Q: A tryptophan sits among the helices of this site on 30S ribosomal protein S23. How does a 71-residue minibinder meet it?

The target sequence is MRRKHHDLRLWQESMILVREIYEATEKFPRDEVYSLTNQMRRAAISVPSNIAEGAGRMGPKEFLQFLSIARGSLSELDTQIILAKDLGYLNDTRNIQNRIERIFSLFGGLMNSLKGKVAN

The starting binder is MNKELKENLAKLMEAAVLFAEILGANEKELKGLKKALEEAKEAFKNGTEEDTKKAIDNFFKAFEKVVEALQ

The predicted pose of the binder on its target:
């Protein structure tokens, strides 16, 4: 139950992020639809998708692999948010960036715990 | 929204329903979430861009209700 609760919070935060990215990118210029908009939405979707895929696996080593992929997607999205702000497509990114920081922190805690189990 | 993104989003929505079931979501909220999933899949196949946007918004609203009930 404690493990499920931690997994739920990480996944819940990542699902909220997907909604926030979808909403934030709706106002992007139409010529970005097949480039930055699509890339950001794809990266956002990948985060909770890989968390869920990993949580369905039988061991901590496989879970770590999927969490590593998910964290990589979050890093990609984080960079794309910075780019979108620099290009003037986003003005106030504080809420999204705070959520990303929280999700990174949750990844760190879970992955460190799982690395201890793999080493044993 | 392109075909690949629709497929990935539909798979994520399906995973969300399954996760909600595993966590013990009650029947009312779960039924609403499943209905929103089916409407989104229909909108992805046969709907306009407006239908698709509305279906995505409705799914995430239903998901939020499920999560709130689980707290």
């Amino acid at each position: 139950m404690r493990r499920k609760h931690h997994d739920l919070r990480l996944w819940q935060e990542s699902m909220i992020l997907v909604r926030e990215i979808y909403e934030a990118t709706e106002k992007f210029p139409r010529d970005e639809v097949y480039s930055l908009t699509n890339q950001m939405r794809r990266a956002a979707i990948s985060v909770p998708s890989n968390i869920a895929e990993g949580a369905g696996r039988m061991g901590p080593k496989e879970f770590l692999q999927f969490l590593s992929i998910a964290r990589g997607s979050l890093s990609e999205l984080d960079t794309q948010i910075i780019l979108a702000k620099d290009l003037g497509y986003l003005n106030d990114t504080r809420n999204i960036q705070n959520r990303i920081e929280r999700i990174f922190s949750l990844f760190g805690g879970l992955m460190n715990s799982l690395k201890g189990k793999v080493a044993n | 929204m392109n075909k690949e993104l629709k497929e990935n989003l539909a798979k994520l929505m399906e995973a969300a329903v399954l996760f909600a079931e595993i966590l013990g979501a009650n029947e009312k909220e779960l039924k609403g979430l499943k209905k929103a999933l089916e409407e989104a899949k229909e909108a992805f196949k046969n709907g306009t861009e407006e239908d698709t946007k509305k279906a995505i918004d409705n799914f995430f609203k239903a998901f939020e209700k499920v999560v709130e009930a689980l707290q």

A: That residue is target Trp11, part of a largely nonpolar surface that includes Met15, Val18 and Ile45, with charged residues around it. The binder covers this surface with helices 1 and 3. All structures and binding outcomes here are computed, and none has been checked by experiment. Each candidate is compared with the baseline, meaning the best design so far.

Q: What does Phe19Met do in binder helix 1?

A: Predicted binding is stronger, and this candidate becomes the baseline. Phe19 rests against target Leu8 and Trp11, while Met19 keeps only Trp11. A flexible side chain may settle against the indole more easily than a rigid phenyl ring, though the contacts alone don't explain the gain.

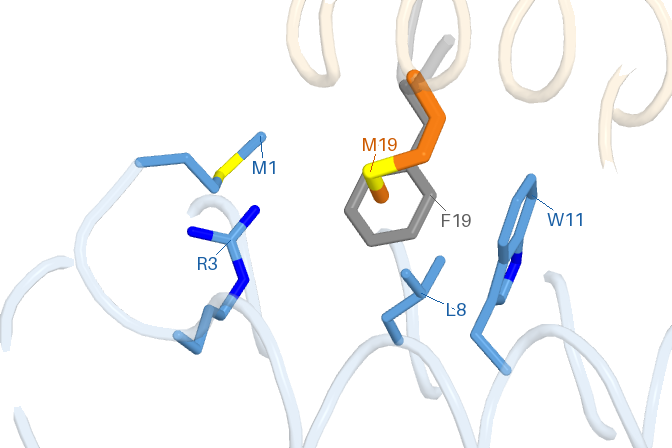
Phe19Met, with the old side chain in gray, the new one in orange, and target Met1, Arg3, Leu8 and Trp11 in blue. Dashes in these pictures mark polar contacts in a single prediction; the description keeps to bonds found in a majority of the models.

Q: And Leu5Lys, near the start of that helix?

A: The modelled interface deteriorates, so Leu5 stays. The leucine lies against target Asn38, Arg41 and Arg42. Lysine gives up that packing and brings a positive charge close to Arg41, which probably repels it.

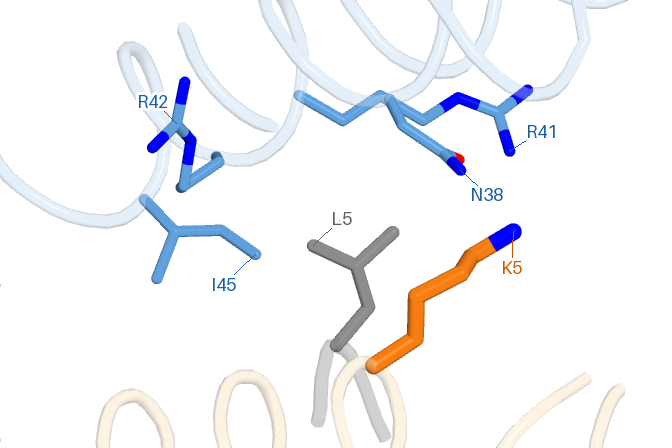
Leu5Lys beside target Asn38, Arg41, Arg42 and Ile45.

Q: How does Ile22Lys fare, toward the helix's other end?

A: Predicted binding is about the same, and the baseline stands. Isoleucine only grazes target Met1, and lysine only grazes target Lys4, so there seems little to gain or lose.

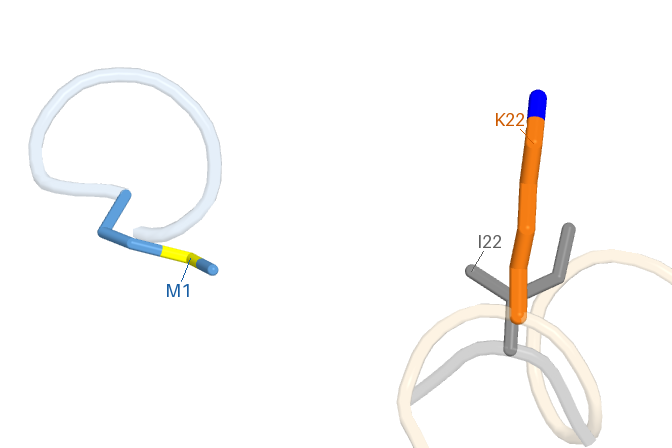
Ile22Lys with target Met1.

Q: What about Lys45Asp in binder helix 2 together with Asp57Glu in helix 3?

A: The modelled interface holds level, and neither substitution is kept. Binder position 45 has no lasting contact with the target in either form. Asp57 sits near the like charge of target Glu23; Glu57 avoids this but finds no steady partner.

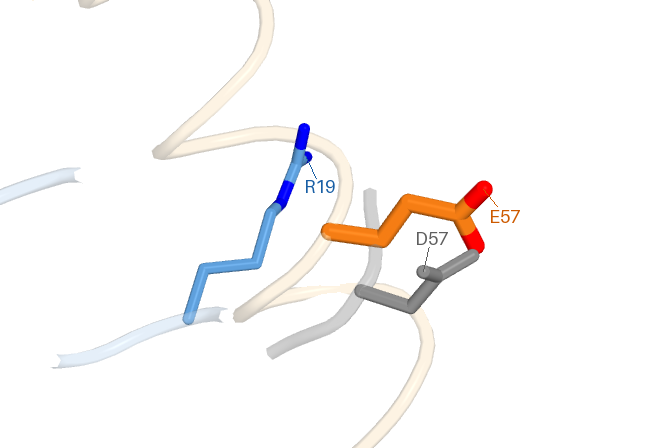
Asp57Glu with target Arg19.

Q: Suppose Met1Arg, in the binder's opening loop, comes with Leu12Ile in helix 1?

A: Predicted binding is far weaker, and the pair is dropped. In the baseline, binder Met1 touches target Tyr22, and Leu12 sits against target Met15 and Pro48. The candidate cannot be placed reliably on the target. Isoleucine's branching near the backbone might fit poorly, but either substitution could be responsible.

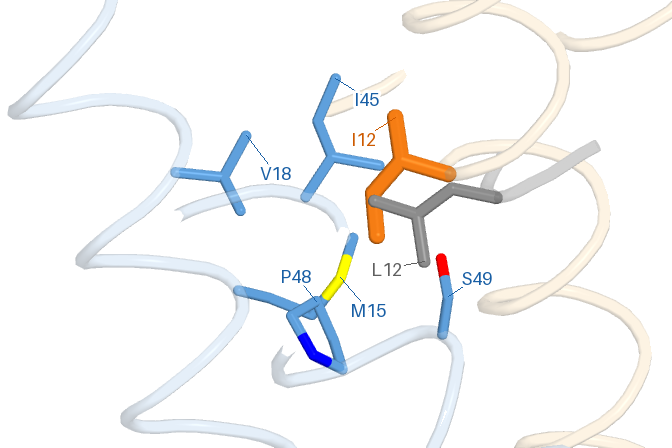
Leu12Ile among target Met15, Val18, Ile45, Pro48 and Ser49.

Q: What follows from Phe60Tyr in helix 3?

A: The modelled interface improves greatly, giving a new baseline. Phe60 lies against target Met15, Val18 and Arg19. Tyrosine keeps the Met15 and Arg19 packing and adds a hydrogen bond to the Met15 backbone, which plausibly anchors the ring. Elsewhere, binder Ala16 now reaches target Met15, and Met19 reaches target Asp7 and Ala52.

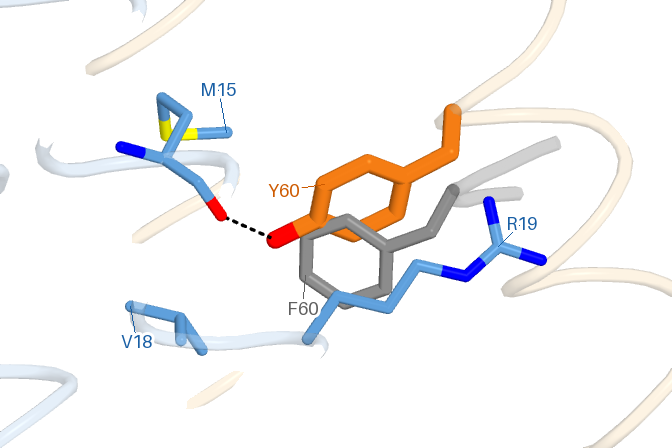
Phe60Tyr beside target Met15, Val18 and Arg19.

Q: And Leu23Trp in helix 1?

A: It makes predicted binding much weaker, so leucine stays. Both residues form a backbone hydrogen bond to target Lys4 and touch Lys4, Leu8 and Trp11. Tryptophan also reaches target Asp7, but binder Ala16, Met19 and Ile22 all lose contacts, suggesting that its bulk shifts the helix.

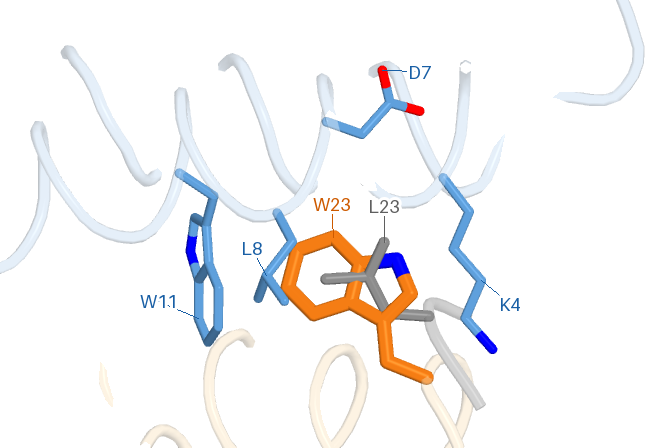
Leu23Trp with target Lys4, Asp7, Leu8 and Trp11.

Q: How do Leu5Ser and Met13Phe, both in helix 1, do together?

A: Predicted binding is stronger, and both join the baseline. Where Leu5 simply leans on target Arg41, Ser5 hydrogen-bonds to it, touches target Tyr22 and makes a backbone hydrogen bond to that tyrosine. Binder Met13 has no steady contact, and Phe13 just brushes target Met15. The new polar bonds offer a reasonable explanation, but neither substitution is tested alone.

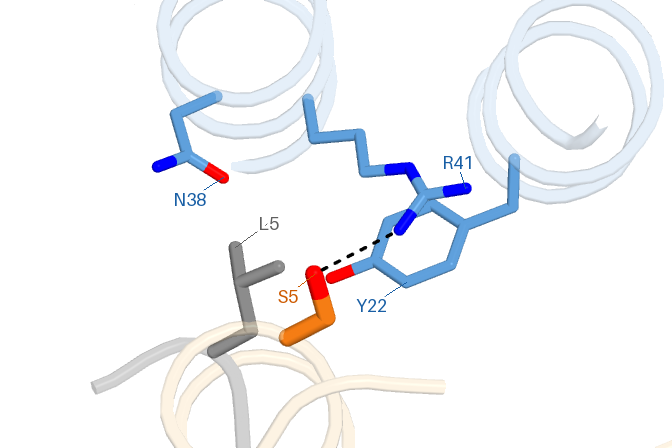
Leu5Ser with target Tyr22, Asn38 and Arg41.

Q: What happens with Leu12Trp?

A: The modelled interface deteriorates sharply, and Leu12 is retained. Leucine and tryptophan both touch target Met15, Val18, Ile45 and Pro48. Binder Val66 gains contact with target Trp11, while Ser5 stops packing against target Tyr22. The large ring may be too much for this patch, altering how the binder sits.

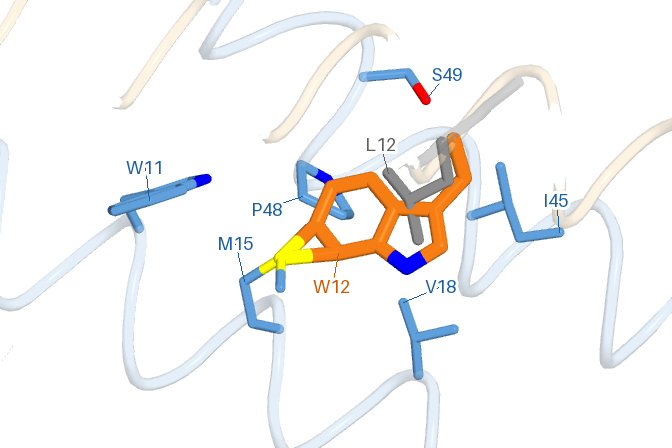
Leu12Trp among target Trp11, Met15, Val18, Ile45, Pro48 and Ser49.

Q: What does Phe63Tyr do in helix 3?

A: Predicted binding is weaker, so the baseline keeps Phe63, which lies against target Trp11, Gln12 and Met15. Tyrosine trades the Gln12 packing for a hydrogen bond to that residue's backbone. Taking a hydroxyl out of water has a cost, and this bond may not repay it.

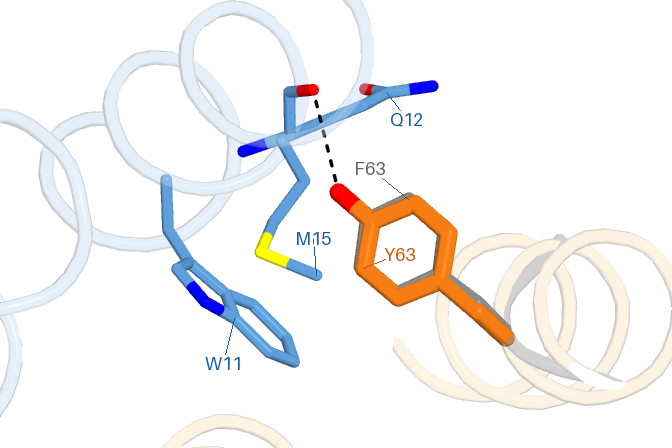
Phe63Tyr beside target Trp11, Gln12 and Met15.

Q: And the charge reversal Lys61Glu, on the same helix?

A: It leaves the modelled interface essentially unchanged and is not carried forward. Neither side chain engages the target consistently, which likely explains the indifference.

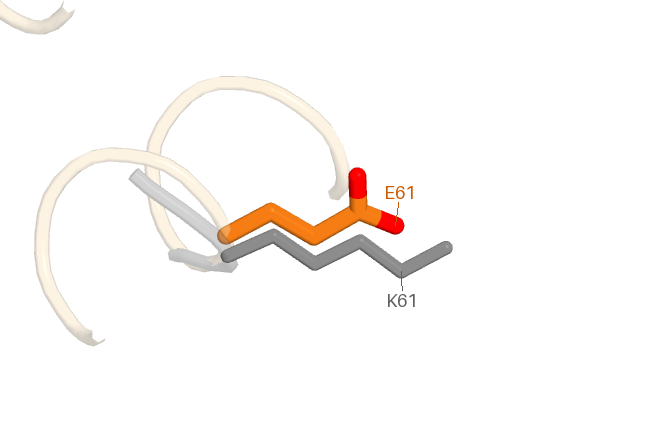
Lys61Glu, with no target residue near enough to be drawn.

Q: How about Met19His in helix 1?

A: Predicted binding stays about level, and Met19 remains. Methionine touches target Trp11, Ala52 and Ala55. Histidine keeps Trp11 and Ala52, while binder Ile22 and Leu23 lose some contacts. The position evidently tolerates a small polar ring.

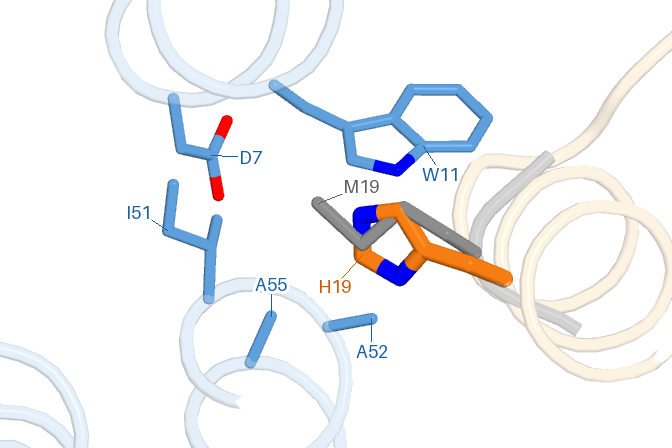
Met19His with target Asp7, Trp11, Ile51, Ala52 and Ala55.

Q: What comes of Ser5Glu with Leu12Lys?

A: Far weaker predicted binding, so both are discarded. No dependable bound arrangement emerges to compare with the hydrogen bonds of Ser5 and the packing of Leu12. Burying a lysine charge among target Met15, Val18, Ile45 and Pro48 would probably be costly, but its effect cannot be separated from the glutamate's.

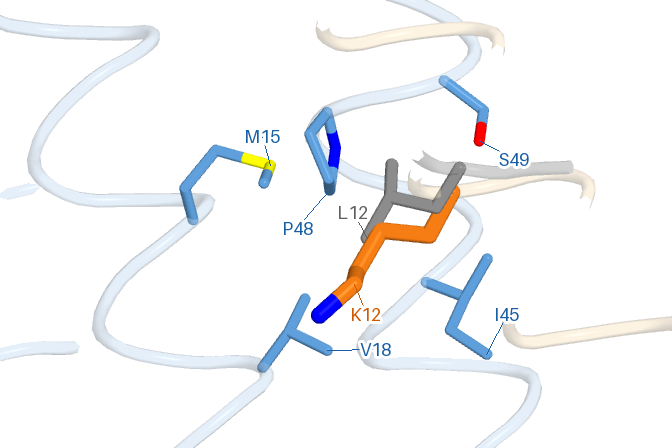
Leu12Lys among target Met15, Val18, Ile45, Pro48 and Ser49.

Q: And Ser5Tyr in helix 1 with Val67His in helix 3?

A: The modelled interface deteriorates severely, leaving the baseline as it is. Tyr5 rests on target Tyr22, Arg41 and Ile45 without serine's hydrogen bonds, and binder Leu9 loses touch with Tyr22. His67 meets target Leu8 and Gln12, as valine does. Bulk at position 5, polarity at 67, or both could be the cause.

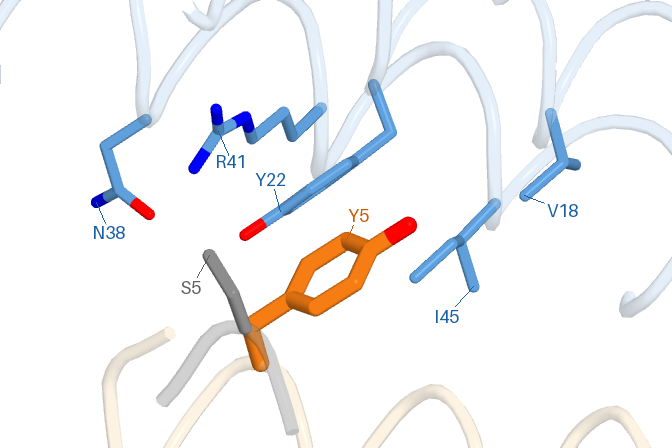
Ser5Tyr with target Val18, Tyr22, Asn38, Arg41 and Ile45.

Q: How does Leu12Pro compare?

A: Predicted binding is weaker, and the candidate is set aside. Proline keeps target Val18 and Ile45 but loses Met15 and Pro48. It is shorter than leucine and lacks the backbone NH that a helix uses, so it may both underfill the patch and distort helix 1.

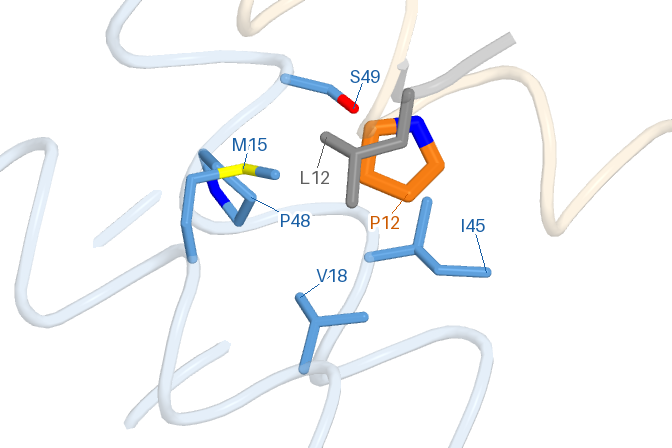
Leu12Pro among target Met15, Val18, Ile45, Pro48 and Ser49.

Q: What about Met19Leu combined with Tyr60Leu?

A: Here the modelled interface deteriorates greatly, and neither is kept. Leu19 touches target Trp11 but misses Ala52 and Ala55. Leu60 still meets target Met15 and Arg19 but has no hydroxyl to bond with the backbone. Binder Ser5 also loses its hydrogen bonds. The losses are widespread and cannot be assigned to one substitution.

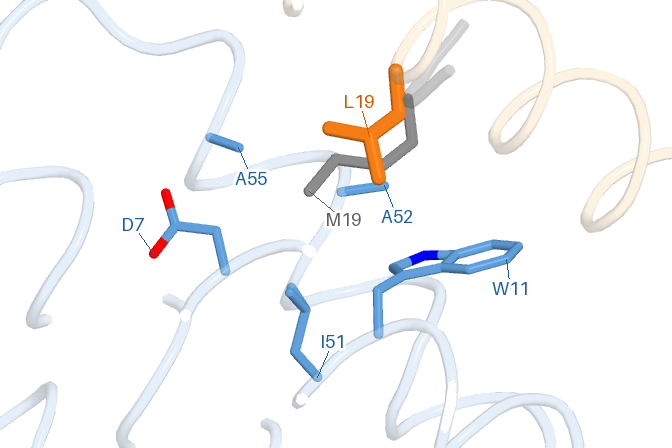
Met19Leu with target Asp7, Trp11, Ile51, Ala52 and Ala55.

Q: And Leu9Pro in helix 1?

A: Predicted binding is weaker, so Leu9 stays. Either residue touches target Tyr22, but with proline, binder Met1 leaves that tyrosine, Ser5 loses its backbone hydrogen bond to it, and Glu4 loses a salt bridge to target Arg42. Proline probably disturbs the start of the helix.

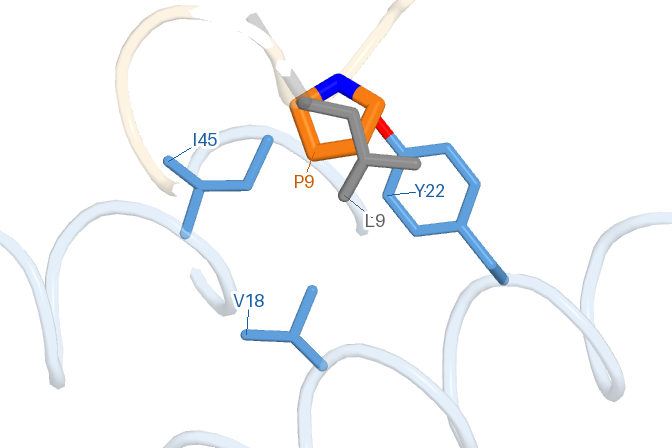
Leu9Pro beside target Val18, Tyr22 and Ile45.

Q: Which design comes out best overall?

A: The one carrying Leu5Ser, Met13Phe, Phe19Met and Phe60Tyr. Its predicted binding is far stronger than the starting binder's, and its interface is modelled with confidence.

Its sequence is MNKESKENLAKLFEAAVLMAEILGANEKELKGLKKALEEAKEAFKNGTEEDTKKAIDNFYKAFEKVVEALQ

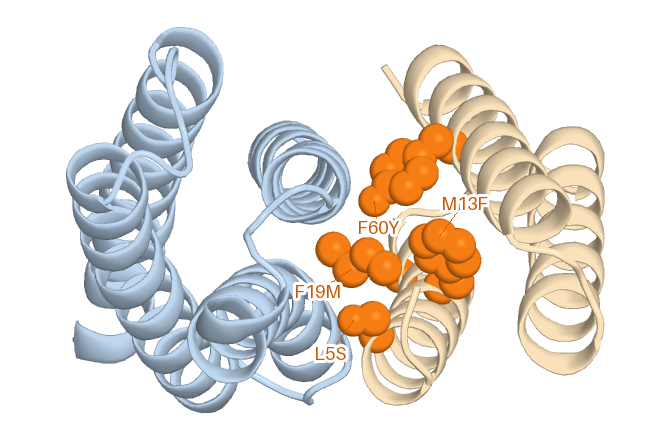
The whole final complex, with the target in pale blue, the binder in pale orange and the side chains that differ from the start as orange spheres.

Q: So what does this target want from a binder?

A: Along binder helix 1, the predictions favor medium-sized nonpolar side chains: Leu12 against target Met15, Val18, Ile45 and Pro48, and Leu23 and Met19 around target Trp11, with histidine comparable at 19. They also favor serine at position 5, bonding to target Tyr22 and Arg41, though it is seen only alongside Phe13.

On helix 3 they favor aromatic rings: Tyr60, whose hydroxyl reaches the backbone of target Met15, and phenylalanine rather than tyrosine at 63. Binder Glu4, Lys53 and Asp57 add salt bridges to target Arg42, Glu26 and Arg19 respectively, although their individual worth is not established.

The predictions argue against tryptophan at binder positions 12 and 23, proline at 9 and 12, and a positive charge at 5, beside target Arg41. Charge changes at binder positions 22, 45 and 61 appear to matter little.